# Reading a nanobody interface with a CdiI immunity protein

The starting design is a 120-residue nanobody lying across a mostly helical face of a CdiI immunity protein domain-containing protein from Spirulina. Structures and outcomes here are all computed, and none has been tested by experiment.

Target: MSLPPEYESLYSFLCAEFAEADLEGLTDEAVLLNCLEPQLQQWHRTVITQGKAALAAEPFPWEAIADYANRYFETEMEARAWLTQVLNGLEQHLESSY

Starting design: DVQLVESGGGLVQPGGSLRLSCAASGDISIFPLMGWYRQAPGKQRELVATIYSDGAMKYADSVKGRFTISRDNAKNTVYLQMNSLRPEDTAVYYCNARVHRPGRGVQNYWGQGTLVTVSS

Here is the predicted structure of the unmutated complex.
């Protein structure tokens, strides 16, 4: 069984980087610093593209985003703000690396 | 519940090759990623390779160019082809899978490990 195709890379990224971050004592900022990986540069661009598409979607899939990241959000607005920060941080790291 | 079973470990000479397999069974769900970790005696468990559901791959620097991860989604199996093995690759290799269960987040599963020994 495969992930929903329209956000597959986004969801895989959230699962890989954020789902266990709280258990490891990592802040979101620390997670984003640890994401710096030249071998994944193009894949991270795909993640950002899908994340921006999700933010523009109606409805915004914030329950799935919460699931894959193992995060709790009280409101859709909180989830939007969180994802926006993650994508901005990832984008900044890509620009700094190349 | 999900079970991961590794196989393919063993004793091999430096320069040799091994292929590890990890078969997932049980309550099969969505696997956003699968991967291989290893732990040498007295060291922390470290990432060896990850494969994401869309085919993206990440390798530890120490194994780039020597190891190749792949997956067969039809068999729910991930592989690690290990070439040009070195004594420092000696470790117990663990399969890892993260499983998404809608409405319940992501759960992390580990295999029991398979021993790889590289020595003359």
């Amino acid at each position: 069984m495969s992930l929903p195709p329209e956000y597959e890379s986004l969801y895989s990224f959230l699962c890989a980087e954020f789902a266990e971050a709280d258990l490891e004592g990592l802040t979101d900022e620390a997670v984003l610093l640890n994401c710096l990986e030249p071998q994944l540069q193009q894949w991270h661009r795909t993640v950002i593209t899908q994340g921006k598409a999700a933010l523009a979607a109606e409805p915004f899939p914030w329950e799935a985003i919460a699931d894959y990241a193992n995060r709790y959000f009280e409101t859709e607005m909180e989830a939007r703000a969180w994802l926006t920060q993650v994508l901005n941080g990832l984008e900044q790291h890509l620009e700094s690396s190349y | 519940d999900v079970q991961l079973v590794e196989s393919g470990g063993g004793l091999v000479q430096p320069g040799g090759s091994l292929r590890l397999s990890c078969a997932a069974s049980g309550d099969i769900s969505i696997f956003p990623l699968m991967g291989w970790y290893r732990q040498a005696p007295g060291k922390q468990r470290e990432l060896v390779a990850t494969i994401y559901s869309d085919g993206a791959m990440k390798y530890a620097d120490s194994v780039k160019g020597r190891f190749t991860i792949s997956r067969d989604n039809a068999k729910n199996t991930v592989y690690l082809q290990m070439n040009s093995l070195r004594p420092e690759d000696t470790a117990v290799y663990y399969c890892n899978a993260r499983v998404h269960r809608p409405g319940r987040g992501v759960q992390n599963y580990w295999g029991q490990g398979t021993l790889v020994t590289v020595s003359s």

Numbering runs sequentially along each chain, without an antibody scheme. CDR1 rests near the target's L3 and C15, CDR2 covers its E8, S9, S12 and W43, and CDR3 reaches its E20, D67 and Y68.

Each step is compared with the working design, the best so far. Substituted residues belong to the binder, and the partners they touch belong to the target.

## Step 1: D54→Y

D54 in CDR2 packs against E8, S9 and W43, hydrogen-bonding to the latter two. Is tyrosine here bad news for binding?

Prediction: Yes, binding suffers badly.

No reliable pose emerges. The ring probably cannot fit where the short carboxylate makes its bonds.

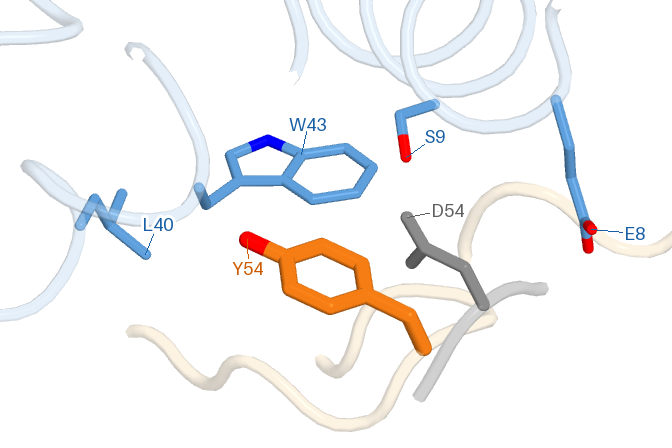
D54→Y near target E8, S9 and W43, with the old side chain gray, the new one orange and target residues blue. Here and below, any dashes link polar atoms that lie close in one sampled model; the text follows the consensus of the predictions, so the two can differ.

## Step 2: Y52→R

Y52 in CDR2 lies against S12, A16 and W43. Which direction does affinity move with arginine?

Prediction: Sharply downward.

The binder finds no settled placement, perhaps because a charge is costly to bury beside alanine and tryptophan.

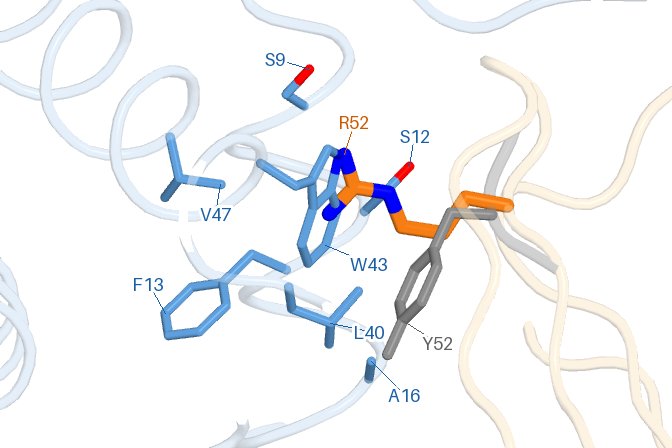
Y52→R laid onto the earlier design's pose, near target S12, A16 and W43.

## Step 3: P32→L

P32 in CDR1 touches L3, C15 and Y68, and its backbone hydrogen-bonds to S12. What happens with leucine?

Prediction: Binding decreases.

The pose becomes uncertain. Proline's compact, rigid ring may shape the loop for this surface.

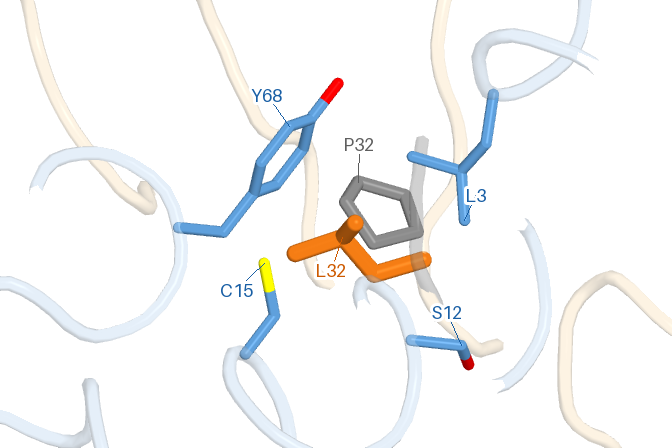
P32→L among target L3, S12, C15 and Y68.

## Step 4: I30→L, R98→V and H100→F

I30 in CDR1 touches M1 and L3. In CDR3, R98 pairs with E20 and bonds to the backbone of C15 and A16, while H100 bonds to D67 and Y68. True or false: these substitutions weaken binding.

Prediction: True, it becomes much weaker.

No dependable pose remains. Stripping polar groups from both CDR3 positions is a plausible cause, though their effects cannot be separated.

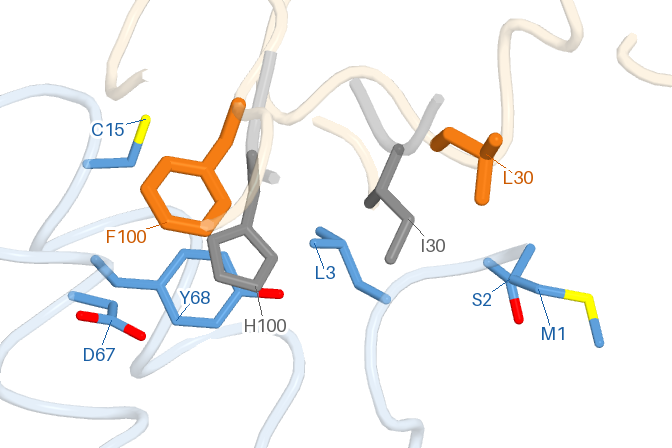
I30→L and H100→F near target M1, L3, D67 and Y68.

## Step 5: Y59→A

Y59 in CDR2 hydrogen-bonds to Q39 through its backbone. Is alanine a gain-of-affinity substitution?

Prediction: No, affinity is about unchanged.

A59 keeps that bond, which needs no ring. The working design remains the starting one.

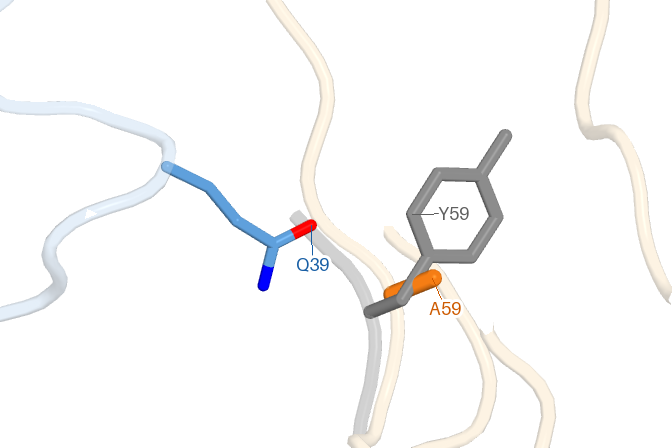
Y59→A beside target Q39.

## Step 6: D54→E

D54 bonds to S9 and W43. Is a longer acid bad news for binding?

Prediction: Yes, binding suffers.

The complex cannot be placed with confidence. Since the charge is preserved, reach and geometry probably matter.

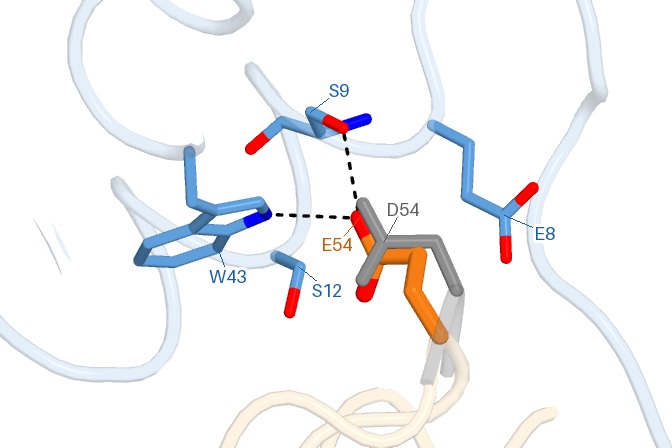
D54→E near target E8, S9, S12 and W43.

## Step 7: P102→G, G103→Y and G105→R

In CDR3, P102 grazes D67, and both glycines bond to it through their backbones. Which way does affinity move with all three replaced?

Prediction: Nowhere much; it stays put.

G102 skims D67 and N70, Y103 packs against N70, and R105 has no lasting partner. The binder's Y52 gains a bond to E17, while its P32 loses one to S12. Gains may offset losses, and the substitutions are not kept.

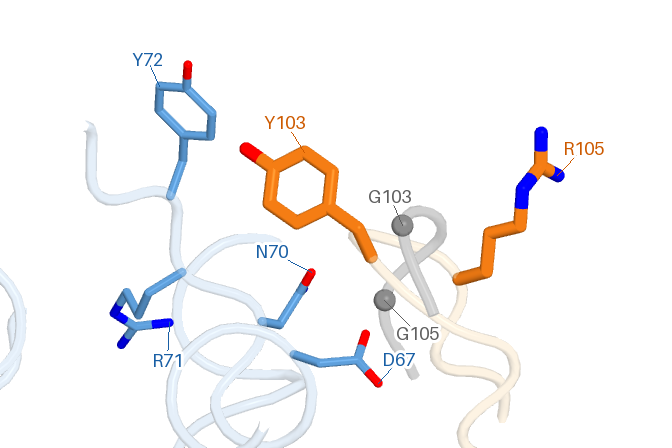
G103→Y and G105→R near target D67 and N70, with the old binder laid onto the new pose.

## Step 8: D54→I

Suppose isoleucine replaces D54, the partner of S9 and W43. What happens to binding?

Prediction: It decreases steeply.

No convincing pose appears, likely because a hydrocarbon side chain cannot accept either hydrogen bond.

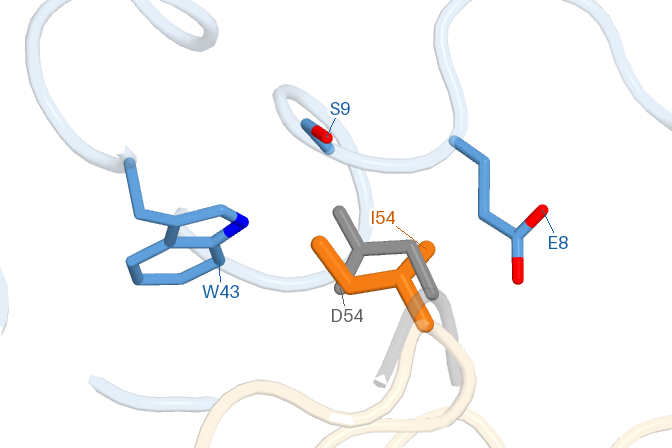
D54→I against target E8, S9 and W43.

## Step 9: D54→L, H100→Y and G103→Y

D54 bonds to S9 and W43, H100 to D67 and Y68, and the G103 backbone to D67. True or false: this combination makes a weaker binder.

Prediction: True, by a wide margin.

The pose is unresolved. Earlier steps make losing D54 a likely contributor, but nothing isolates it here.

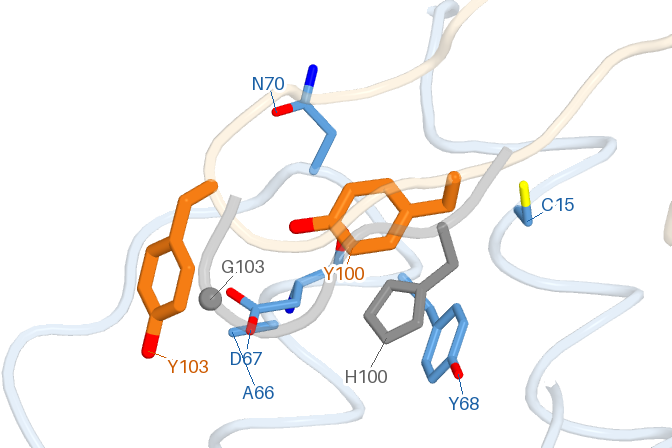
H100→Y and G103→Y around target D67, Y68 and N70.

## Step 10: L33→I, D54→S and G103→N

L33 in CDR1 rests on C15 and A16, D54 holds S9 and W43, and G103 meets D67. Is this a gain-of-affinity combination?

Prediction: No, it greatly reduces affinity.

There is no trustworthy placement. Serine may be too short to replace aspartate, though the other substitutions could share the blame.

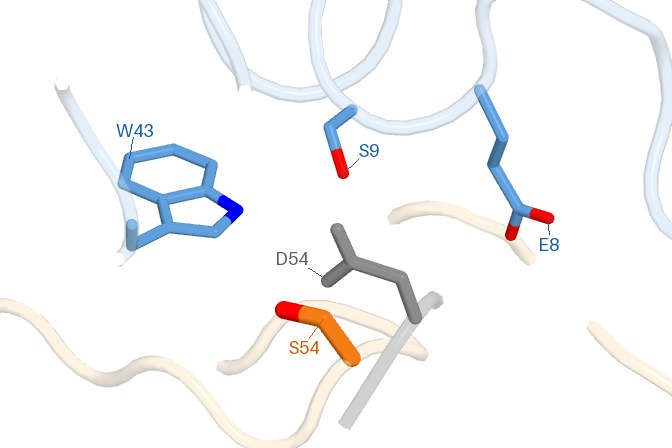
D54→S near target E8, S9 and W43.

## Step 11: H100→R

H100 packs against D67 and Y68 and hydrogen-bonds to both. Is arginine bad news?

Prediction: No, good news: binding rises.

R100 forms a salt bridge with D67 and lies along A64, D67 and Y68. Its positive charge and length seem to suit this acidic patch. This becomes the working design.

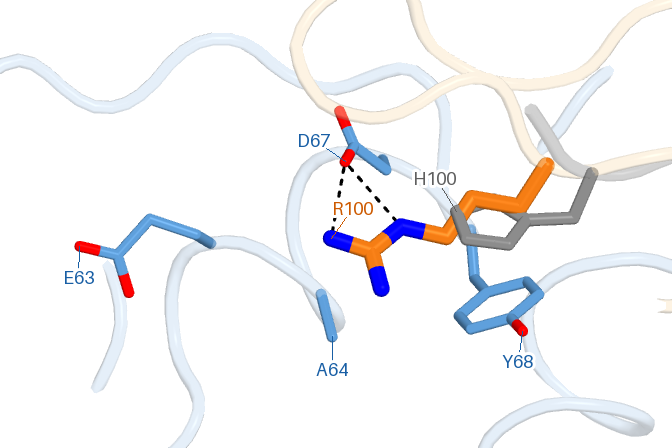
H100→R beside target E63, A64, D67 and Y68.

## Step 12: Y52→L

Y52 sits against S12, A16 and W43. Which direction does affinity move with leucine?

Prediction: Upward.

L52 packs against L40 and W43, and the binder's S53 gains bonds to S9 and W43, although CDR1 loses contacts with L3 and S12. A smaller nonpolar side chain may let CDR2 settle better. The substitution is carried forward.

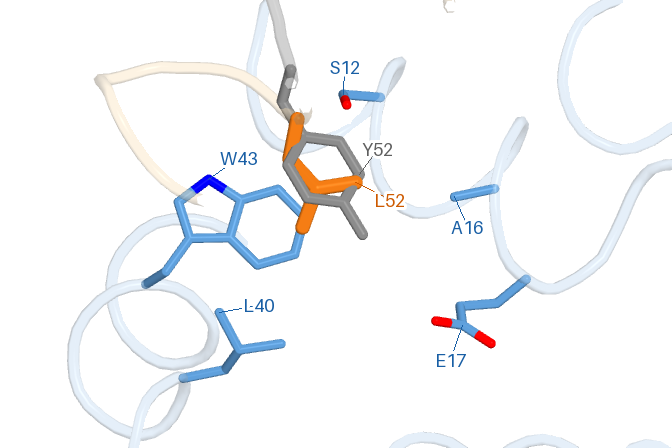
Y52→L among target S12, A16, L40 and W43.

## Step 13: R98→K

R98 packs against C15 and E20, bonds to the C15 backbone and forms a salt bridge with E20. What happens with lysine?

Prediction: Binding stays roughly put.

K98 loses the backbone bond but keeps the salt bridge, suggesting that charge matters more. The working design retains arginine.

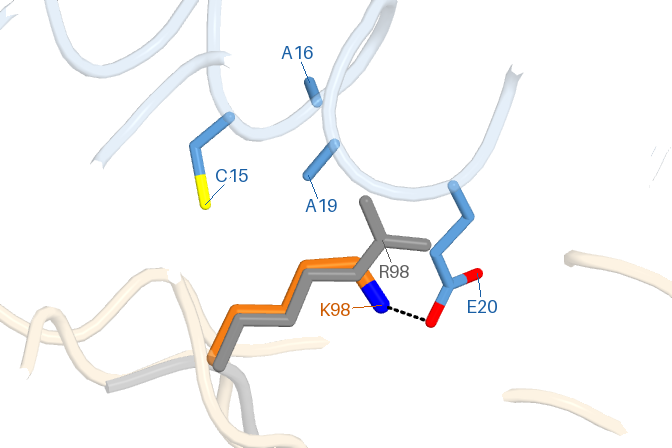
R98→K near target C15, A16 and E20.

## Step 14: I30→S, L52→V and N108→S

I30 now has no stable partner, L52 touches L40 and W43, and N108 in CDR3 bonds to E20. True or false: shrinking all three weakens binding.

Prediction: False, it becomes stronger.

S30 brushes S2 and L3, V52 packs against S12 and W43, and S108 keeps the E20 bond. The binder's P32 gains packing on C15 and Y68, while its S53 trades bonds to S9 and W43 for one to E8. The fit may be closer, but no single substitution can claim the credit. All three join the working design.

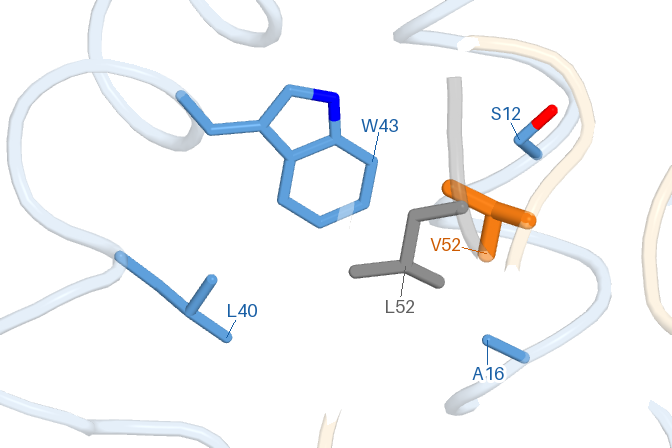
L52→V near target S12, L40 and W43.

## Step 15: S30→T, S53→Y and R100→Q

S30 skims S2 and L3, S53 in CDR2 bonds to E8 and S12, and R100 pairs with D67. Do these substitutions gain affinity?

Prediction: No, affinity falls sharply.

T30 touches M1, Y53 packs against L3 and E8 without serine's bonds, and Q100 hydrogen-bonds to D67 without a salt bridge. The polar losses probably add up.

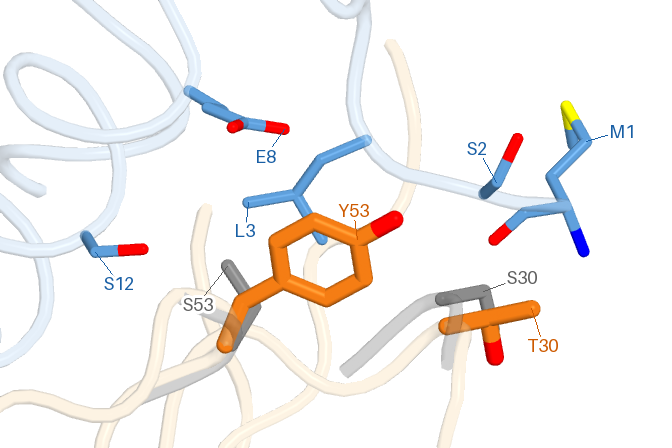
S53→Y and S30→T near target M1, L3, E8 and S12.

## Step 16: A56→Y

A56 in CDR2 rests on W43. Is tyrosine bad news?

Prediction: Yes, binding suffers.

Y56 reaches L40 as well as W43, but the binder's D54 loses its packing on S9. The extra bulk may nudge the loop out of place.

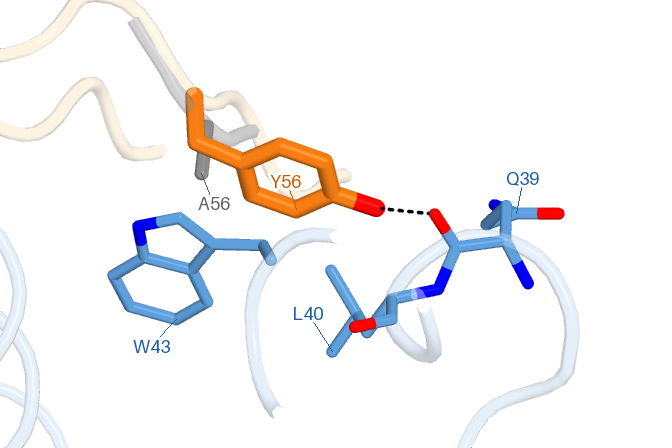
A56→Y beside target Q39, L40 and W43.

## Step 17: G105→N

The G105 backbone bonds to D67. Which way does affinity move with asparagine?

Prediction: Downward.

N105 packs against N70 and loses the D67 bond. Step 7 also lost it, at no net cost amid other changes, so the bond is at best a partial explanation.

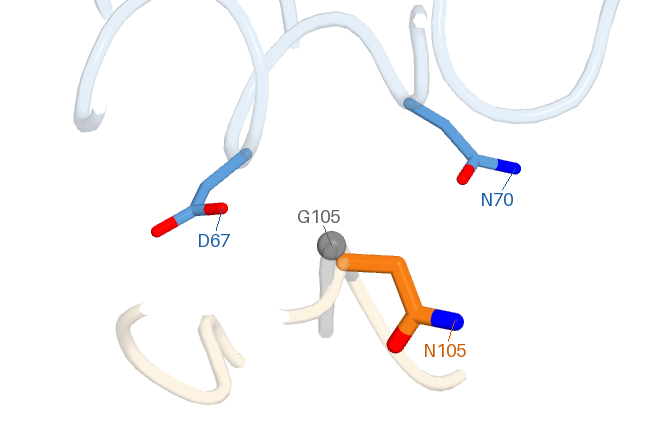
G105→N near target D67 and N70.

## Step 18: P32→T, D54→M and R100→N

P32 touches C15 and Y68, D54 bonds to S9 and W43, and R100 pairs with D67. What happens when all three change?

Prediction: Binding decreases greatly.

T32 and M54 make no lasting contact, and N100 retains only Y68. Loosening all three loops at once probably explains the drop.

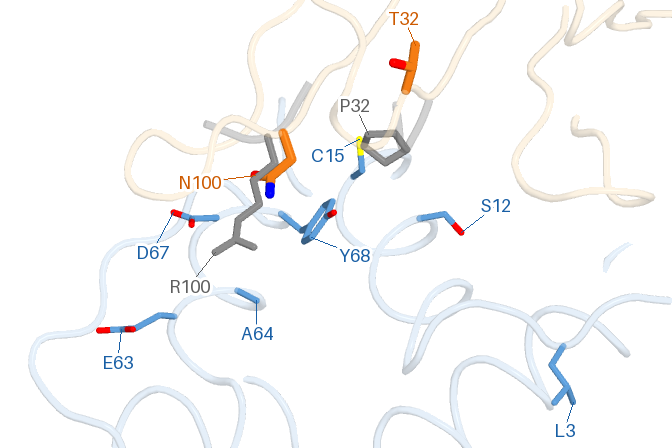
R100→N and P32→T near target C15, D67 and Y68.

## The resulting design

The best design comes from step 14 and carries I30→S, Y52→V, H100→R and N108→S. Its interface is modelled with confidence, and its predicted binding is far better than at the start.

Final design: DVQLVESGGGLVQPGGSLRLSCAASGDISSFPLMGWYRQAPGKQRELVATIVSDGAMKYADSVKGRFTISRDNAKNTVYLQMNSLRPEDTAVYYCNARVRRPGRGVQSYWGQGTLVTVSS

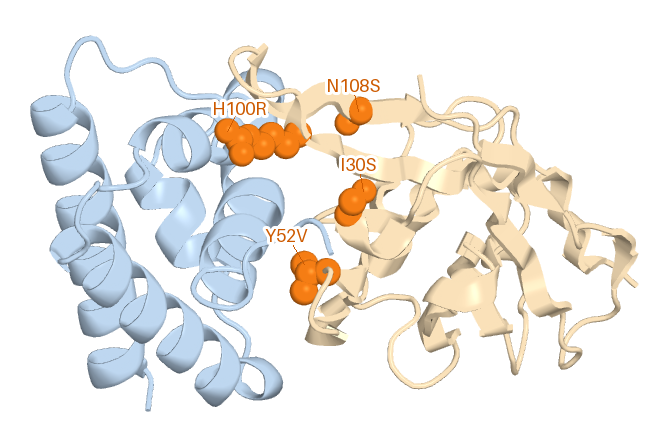
The final complex, with the target pale blue, the binder pale orange and the side chains that differ from the start as orange spheres.

## What this target wants

Around the target's S9, S12 and W43, the predictions favor a compact CDR2: aspartate at binder position 54, leucine or valine at 52, serine at 53 and alanine at 56. Every variant lacking D54 fares worse, even with glutamate.

Toward the target's acids, they favor positive charge in CDR3: arginine at binder position 100 for D67, and arginine or lysine at 98 for E20. They also favor keeping the binder's P32 against the target's C15 and Y68, and its G105 backbone beside D67. The binder's Y59 side chain appears dispensable.

The changes to avoid, by these predictions, are arginine at 52, bulk at 56, leucine at 32 and asparagine at 105. A large ring at 53 and neutral replacements at 98 or 100 also look unfavorable, though these appear only in combinations.